# Minibinder design against the Fe-S assembly protein IscX

The target was IscX from Chloroflexota, a small protein associated with iron-sulfur cluster assembly.

Target sequence, possibly one domain of the protein: MVYTYRERLSGKLTLLSEHEPELYWDSTYAIVVSLMEHHPSRRPTDVGLAELAALIEALPGFQDDPAQATEQFLLDILTVWYEEAT

Starting binder, 79 residues: QSILEKIEEILERILLQLLNMKDALEASGGLSDEIREIFKELFAVIFKLIRIVRRSSRYRRRRRRRRRRRRRRRRRRKQ

In silico complex, binder last:
Amino acid sequence: MVYTYRERLSGKLTLLSEHEPELYWDSTYAIVVSLMEHHPSRRPTDVGLAELAALIEALPGFQDDPAQATEQFLLDILTVWYEEAT
Amino acid sequence: QSILEKIEEILERILLQLLNMKDALEASGGLSDEIREIFKELFAVIFKLIRIVRRSSRYRRRRRRRRRRRRRRRRRRKQ
């Protein structure tokens, strides 16, 4: 089933349809899957933690507070990304 | 197993220090192409070692599944 965008007339409704995954800093596998989908040419060996955080913050469905990123969250994501890409 | 956990923690600490060293060299203009390639090789080795340690524990596969379930219980300001 394709995504169907429907505007809600009542203003505060969000869509709605589903199914961008909701991403928080501890959503390690979902973030890695999304990174590989949206950045298929990037490699974890070529990305520093600051750039990794920026890539994650720009992912569709990212809903966490950027100020809550930690080095441990980013290292977990980076190491799992390597595992999934190789 | 606590020894495997210690090894993983040490490898992650090494990886963090290498990332910080690369960033410091880059900021000071000391990151030549040759040094950049050495860092890529070091990162690849550390990533491979972390993978080996994680795969040596049969409980790591089951913990990856449990970590996915834990994320769903995190918070729900939206629910």
């Amino acid at each position: 089933m394709v995504y169907t965008y429907r505007e809600r007339l009542s203003g505060k409704l969000t869509l709605l349809s589903e199914h961008e995954p909701e991403l928080y800093w501890d959503s390690t596998y979902a973030i890695v899957v999304s990174l590989m989908e949206h950045h298929p040419s990037r490699r974890p060996t070529d990305v520093g933690l600051a750039e990794l955080a920026a890539l994650i913050e720009a992912l569709p469905g990212f809903q966490d507070d950027p100020a809550q990123a930690t080095e441990q969250f980013l290292l977990d994501i980076l190491t799992v990304w390597y595992e999934e890409a190789t | 197993q606590s020894i495997l956990e210690k090894i993983e923690e040490i490898l992650e600490r090494i990886l963090l220090q290498l990332l910080n060293m690369k960033d410091a060299l880059e900021a000071s203009g000391g990151l030549s192409d040759e040094i950049r390639e050495i860092f890529k090789e070091l990162f690849a080795v550390i990533f491979k070692l972390i993978r080996i340690v994680r795969r040596s524990s049969r409980y790591r596969r089951r913990r990856r599944r449990r970590r996915r379930r834990r994320r769903r219980r995190r918070r729900r300001r939206k629910q």

The site comprised the target's P44 to A50, the helical stretch from E71 to E83, and the loop residue T86. It mixed nonpolar side chains (L49, L75, L78, Y82) with acidic ones (D46, E71, D76, E83). The binder presented two helices, the second ending in an arginine-rich tail.

All structures and binding outcomes here were computed predictions, unsupported by any measurement of affinity. Each trial was built on, and compared with, the best design so far, called the working design.

## 1. K78->N

K78->N was expected to leave affinity about the same. This lysine, near the end of the binder's tail, had formed a salt bridge with target E22 and a hydrogen bond with target Q63. Asparagine kept neither and the binder repositioned, which suggested that those contacts contributed little. The starting binder remained the working design.

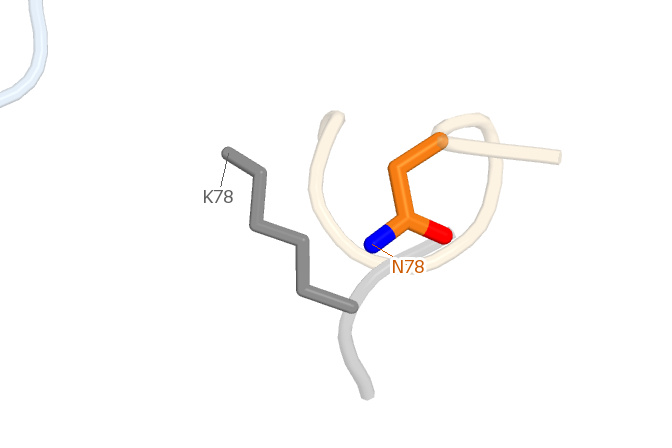
K78->N, with no target residue near enough to draw; close-ups show old side chains in gray, new ones in orange and target residues in blue. The close-ups each come from a single predicted structure, whose polar contacts are dashed; only those that persist from model to model count as bonds in the text.

## 2. E12->M

In the binder's first helix, E12->M was expected to enhance affinity. The glutamate had hydrogen-bonded to target Q72 but sat near the like charge of target D76. Methionine lay against the target's L75 and D76, so the gain plausibly came from relieving repulsion and adding nonpolar contact. The binder moved and its K78 lost the salt bridge to target E22. M12 entered the working design.

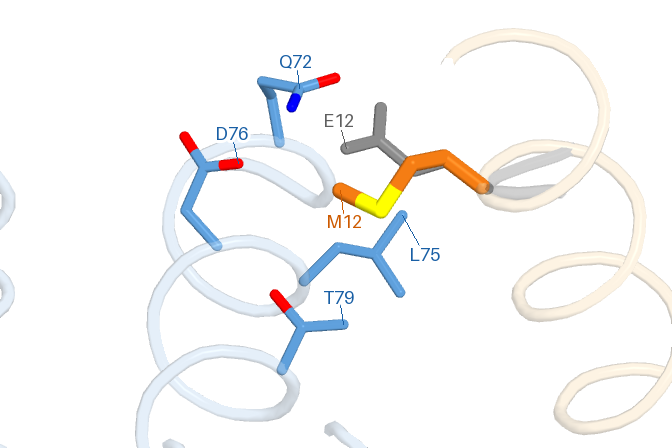
E12->M beside target Q72, L75, D76 and T79.

## 3. L19->S/R68->E

A large reduction in affinity was expected from L19->S/R68->E. Binder position 19 touched target L49 before and after, although serine offered far less nonpolar surface and the binding position changed. Tail position 68 had no lasting contact as either residue. Poorer packing was a reasonable explanation, but adding negative charge against an acidic target could also have mattered. The pair was discarded.

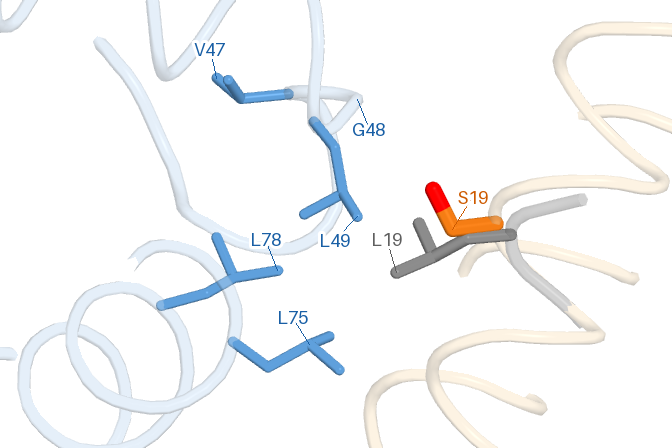
L19->S near target V47, G48, L49, L75 and L78.

## 4. R67->W

R67->W brought no appreciable change in expected affinity. Neither arginine nor tryptophan at this position in the binder's tail engaged the target consistently. The binder settled differently, bringing its M12 against target T79, but the replacement was not kept.

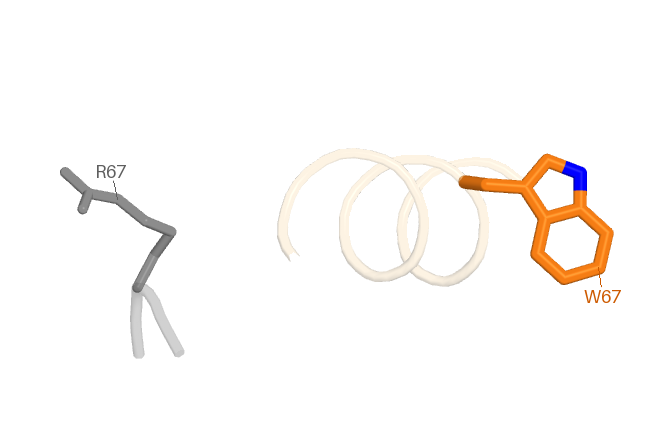
R67->W, with no target residue within drawing range.

## 5. R54->I

R54->I, in the binder's second helix, was expected to reduce affinity sharply. Arginine had hydrogen-bonded to target T79 and formed a salt bridge with target E83. With isoleucine, the complex could not be modelled reliably, so its contacts were unknown. A short nonpolar side chain could supply neither polar interaction, a likely reason for the loss. R54 stayed.

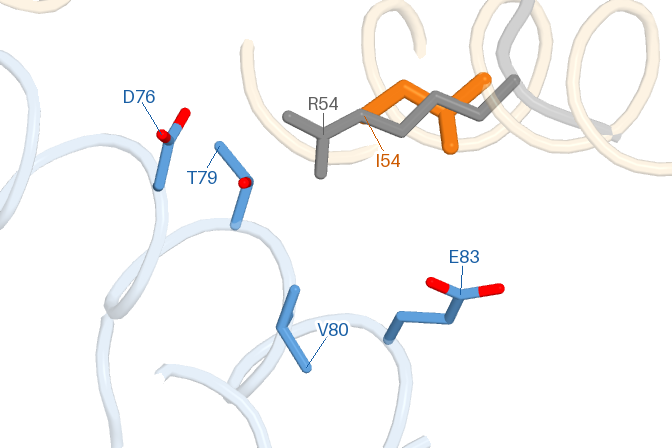
R54->I with target D76, T79, V80 and E83.

## 6. F47->L/K78->N

Together, F47->L/K78->N were expected to enhance affinity. The binder's phenylalanine had spread across target P44, T45, L78, T79 and Y82, whereas leucine touched only T79 and Y82. As the binder reseated, its M12 reached target T79, its L19 met target L78, and its D23 hydrogen-bonded to the backbone of target A50.

Binder position 78 was by now free of the target with either residue, and K78->N had been neutral in trial 1. This pointed to the smaller leucine letting the first helix fit better, although F47->L was not tested alone. Both replacements were carried forward.

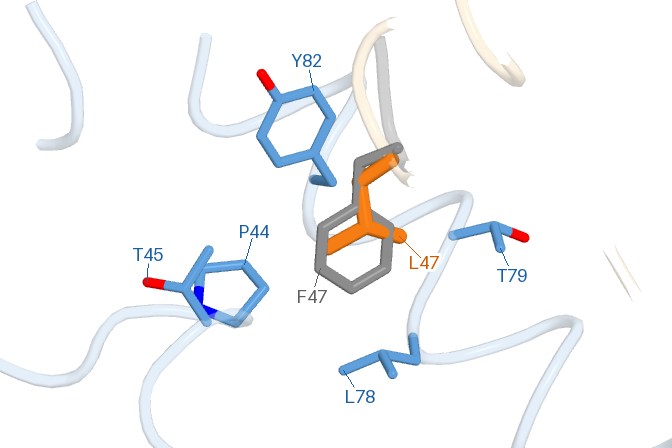
F47->L among target P44, T45, L78, T79 and Y82.

## 7. A44->L/R70->F

Affinity was expected to fall with A44->L/R70->F. The binder's alanine had only grazed target T45 and Y82, and leucine pressed against both. In the tail, phenylalanine brushed target Y29, where arginine had held no contact. The binder moved, however, separating its F43 from target T45 and its D23 from the backbone of target A50. The added bulk may have displaced better contacts. Neither replacement was retained.

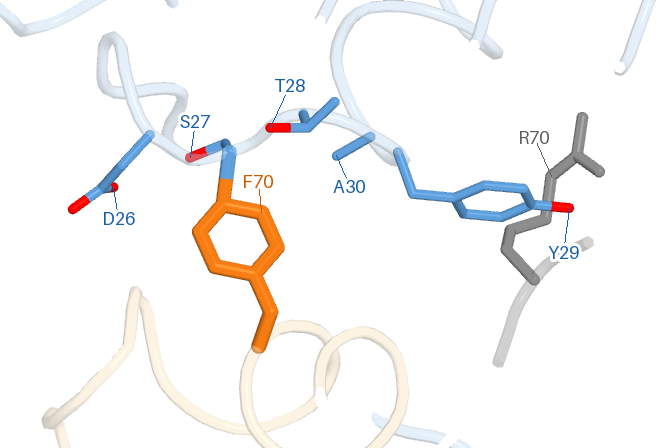
R70->F near target D26, S27, T28, Y29 and A30.

## 8. R51->P/R70->I

R51->P/R70->I was expected to reduce affinity greatly. Binder R51 had rested against target Y82 and E83 and hydrogen-bonded to T86; proline kept only the E83 contact. Tail position 70 remained unengaged. In the altered arrangement, binder R54 traded target E83 for D76 as its salt-bridge partner, and binder D23 lost its bond to target A50. Proline lacks a backbone NH and disrupts helices, making it the likelier cause, though it was not isolated. The pair was dropped.

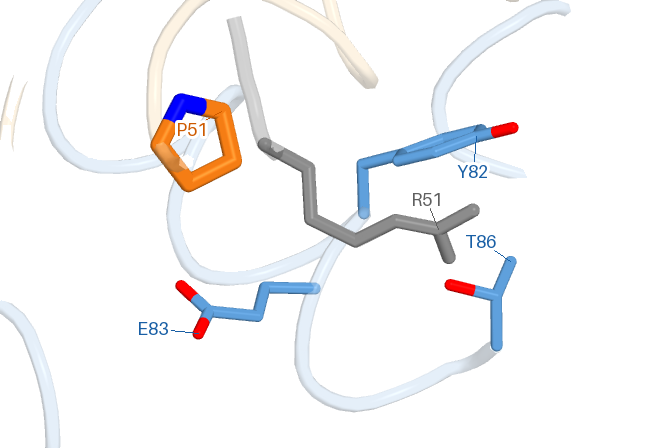
R51->P beside target Y82, E83 and T86.

## 9. I50->E/R54->G

The expected effect of I50->E/R54->G was reduced affinity. Binder I50 had sat against target T79, which glutamate scarcely reached. Glycine gave up the arginine's bonds to target T79 and E83, and binder R51 came away from target Y82. Lost packing, lost charge pairing and a more flexible helix could each have contributed. The contacts did not explain why this pair cost less than R54->I alone had on an earlier design. It was not adopted.

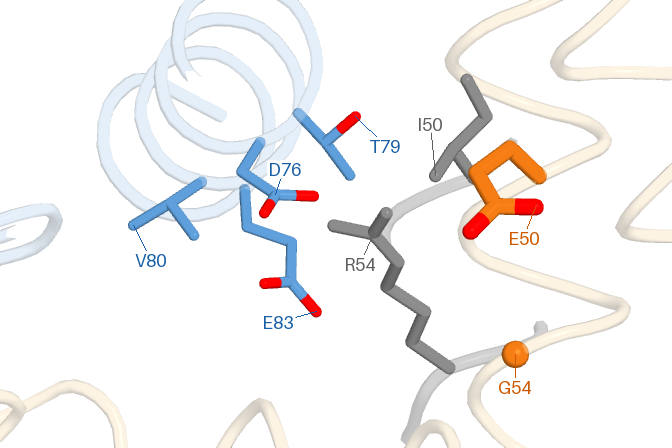
I50->E/R54->G facing target D76, T79, V80 and E83.

## 10. D23->N

D23->N was expected to reduce affinity substantially. At the far end of the binder's first helix, aspartate had lain against target G48 and hydrogen-bonded to the backbone of L49 and A50. Asparagine held none of these contacts. The binder shifted, its L19 leaving target L78 and its R51 leaving target Y82, while its R54 paired with target D76.

A carboxylate is well suited to the exposed backbone NH groups at the start of a helix, and the similarly sized neutral amide apparently could not substitute. D23 was retained.

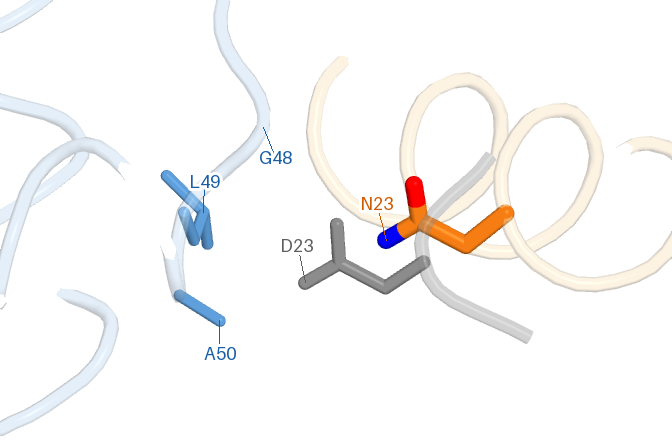
D23->N next to target G48, L49 and A50.

## 11. L16->N

With L16->N, affinity was expected to decline. The binder's leucine had nestled against target E71 and L75. Asparagine still touched L75 and added a hydrogen bond to E71, but the binder moved and its D23 let go of target A50. The new bond seemingly did not repay the loss of nonpolar surface, and leucine stayed.

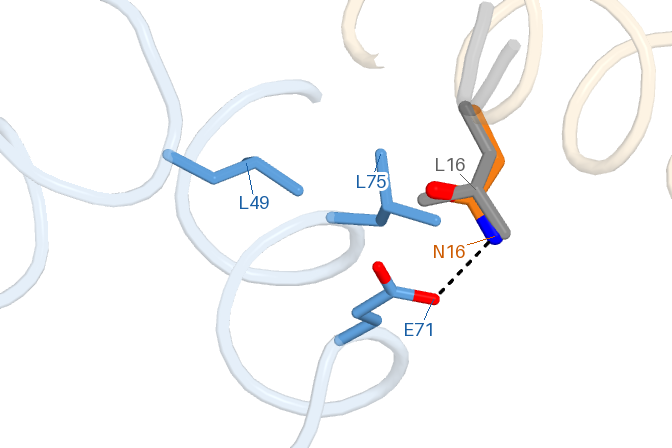
L16->N with target L49, E71 and L75.

## 12. R71->Q

Expected affinity was essentially unchanged by R71->Q. This tail residue had touched target S27 in the starting binder, but had no persistent partner in the working design. Glutamine found none either, consistent with a position outside the interface. The working design stood.

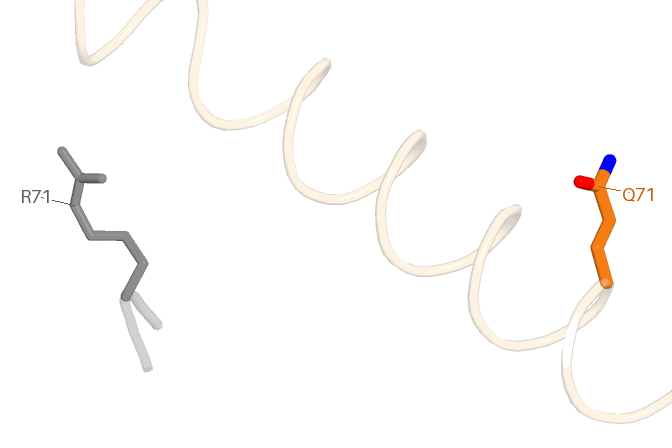
R71->Q, with no target residue close enough to show.

## 13. L47->I/R76->H

L47->I/R76->H was expected to reduce affinity severely, and no dependable model of the complex emerged. Binder L47 had fitted against target T79 and Y82, while binder R76 had made no regular contact. Isoleucine branches closer to the backbone than leucine and may have suited that space poorly, but the two replacements were not separated. Both were set aside.

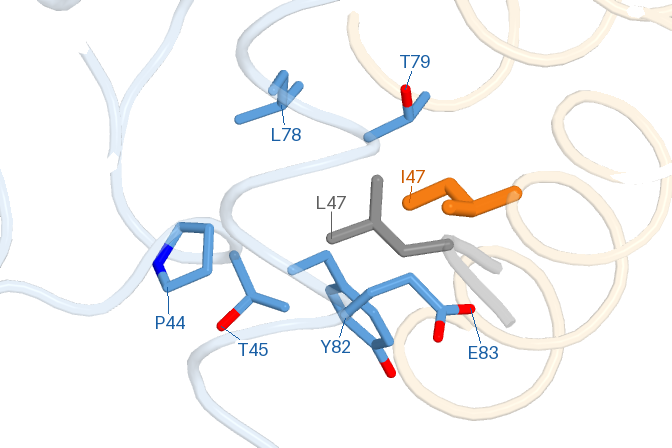
L47->I among target P44, T45, L78, T79, Y82 and E83.

## 14. M12->R/R76->L

M12->R/R76->L was expected to hold affinity roughly level. Binder position 12 exchanged methionine's contacts with target L75 and T79 for a hydrogen bond to Q72 and a salt bridge with D76. Binder R54 lost its bond to target T79 and leaned against E83, while tail position 76 stayed clear of the target. Packing and charge pairing thus looked comparable at position 12, both avoiding the original glutamate's repulsion. The pair was not carried forward.

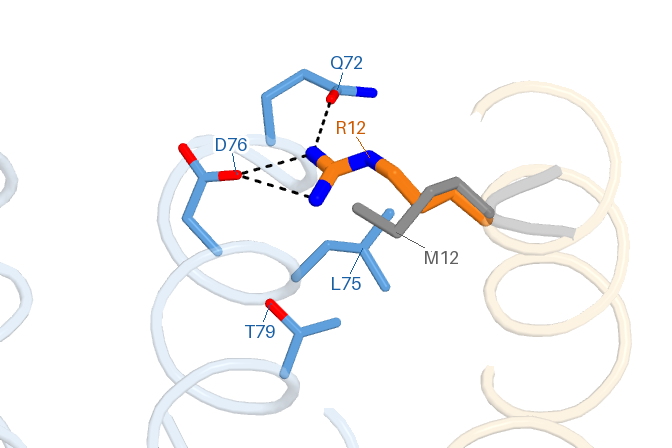
M12->R beside target Q72, L75, D76 and T79.

## 15. L15->Y/R73->F

A steep drop in affinity was expected for L15->Y/R73->F. Binder L15 had touched target L75, and tyrosine reached L78 as well; tail position 73 had no partner in either form. The binder reoriented, gaining contacts through its M12, A44 and L47 but losing those that M12, L19 and D23 had gained in trial 6. The ring may have been too large for the earlier fit, though the tail replacement could not be excluded. Neither was kept.

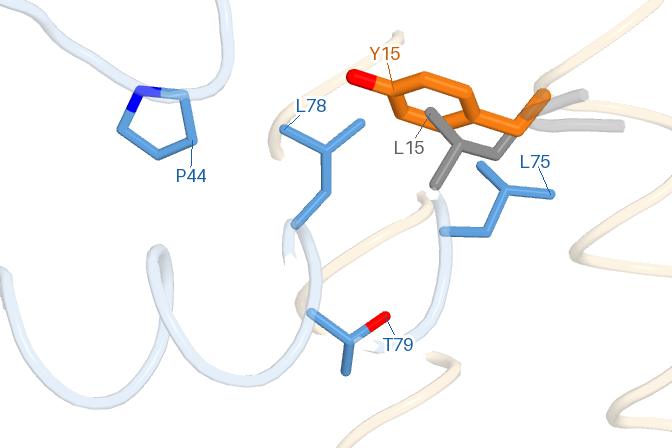
L15->Y near target P44, L75, L78 and T79.

## 16. I50->Y/R54->F

I50->Y/R54->F was expected to reduce affinity by a wide margin. Binder I50 and R54 had both contacted target T79, with R54 also pairing with E83. The variant could not be placed on the target with confidence. Crowding by the aromatic rings and loss of the positive charge were both plausible causes. The working design kept I50 and R54.

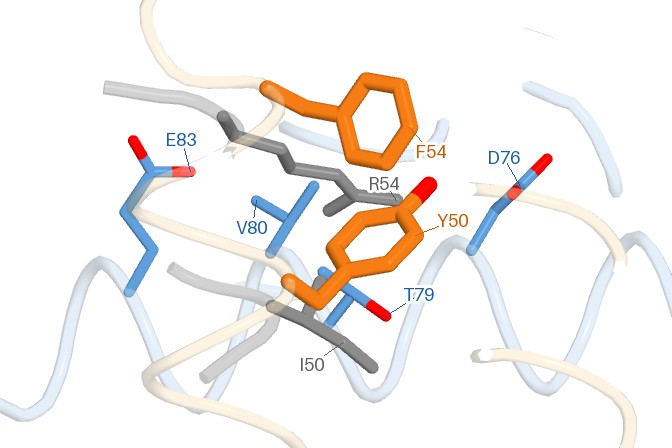
I50->Y/R54->F facing target D76, T79, V80 and E83.

## 17. K22->M

For K22->M, expected affinity stayed about where it was. The binder's lysine had hydrogen-bonded to the backbone of target D46, whereas methionine only skimmed G48. Binder D23 also lost its bond to target A50, so neither bond appeared indispensable by itself. Lysine remained.

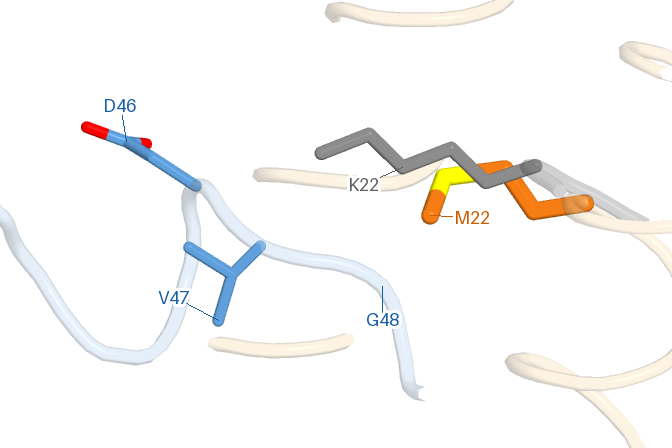
K22->M beside target D46, V47 and G48.

## 18. N20->K/R51->K

N20->K/R51->K was expected to enhance affinity. Binder N20 had been at the fringe of target L49 and E71; the longer lysine lay along E71 and formed a salt bridge with it. Binder K51 preserved the arginine's contacts with target Y82, E83 and T86 and added a hydrogen bond to the T86 backbone. Binder D23 also drew against target L49. Either lysine, or both, could have supplied the gain, and both joined the working design.

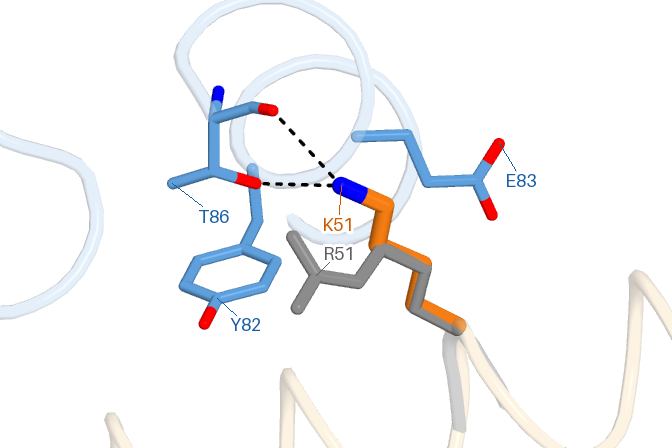
R51->K with target Y82, E83 and T86.

## 19. L16->G

L16->G was expected to reduce affinity strongly. Without a side chain, binder position 16 was left in only marginal contact with target E71 and L75. Glycine also favors helices much less than leucine does. Together with the milder loss for asparagine, this suggested a need for nonpolar bulk here. The replacement was discarded.

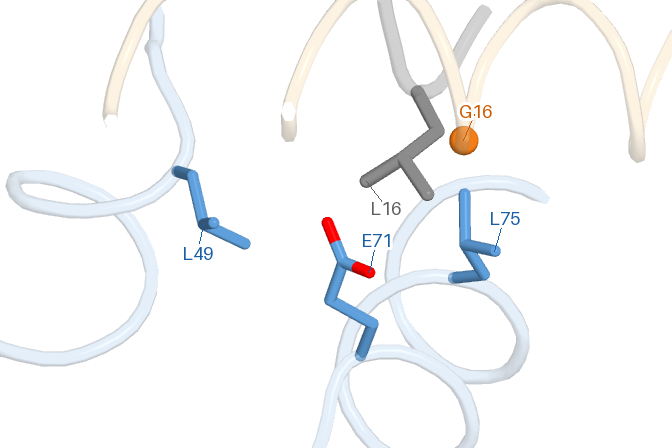
L16->G near target L49, E71 and L75.

## The final design

The best design came from trial 18 and carried E12->M/N20->K/F47->L/R51->K/K78->N. It was expected to have much higher affinity than the starting binder, and its interface was modelled with confidence.

Final sequence: QSILEKIEEILMRILLQLLKMKDALEASGGLSDEIREIFKELFAVILKLIKIVRRSSRYRRRRRRRRRRRRRRRRRRNQ

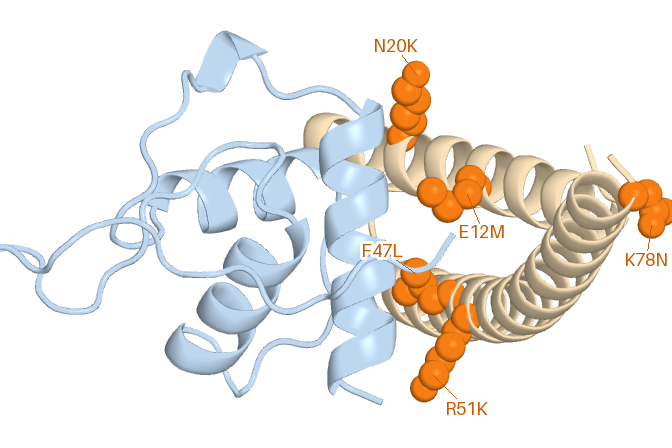
The final complex, with the target in pale blue, the binder in pale orange and side chains that differ from the start as orange spheres.

## What the target wanted from a binder

The predictions favored a nonpolar core of moderately sized side chains. Binder M12, L15, L16 and L19 covered the target patch around L49, L75 and L78, while binder L47 and I50 met T79, with L47 also against Y82. Binder F43 and K48 flanked this core at target T45 and Y82. Position 12 appeared to accept methionine or arginine, either avoiding an acid beside target D76.

Around the core, the predictions favored aspartate at binder position 23 for the backbone of target L49 and A50, and arginine at 54 for target E83. The best design also had lysines at 20, paired with target E71, and at 51, reaching T86.

The predictions disfavored asparagine at binder position 23, glycine or asparagine at 16, and every tested substitute for R54. Serine at 19, added bulk at 15, 44 or 50, glutamate at 50, isoleucine at 47 and proline at 51 also belonged to poorer designs, though only in paired replacements. Changes confined to the tail made little predicted difference, and extra contacts were often of no benefit when they came with a disturbed fit elsewhere.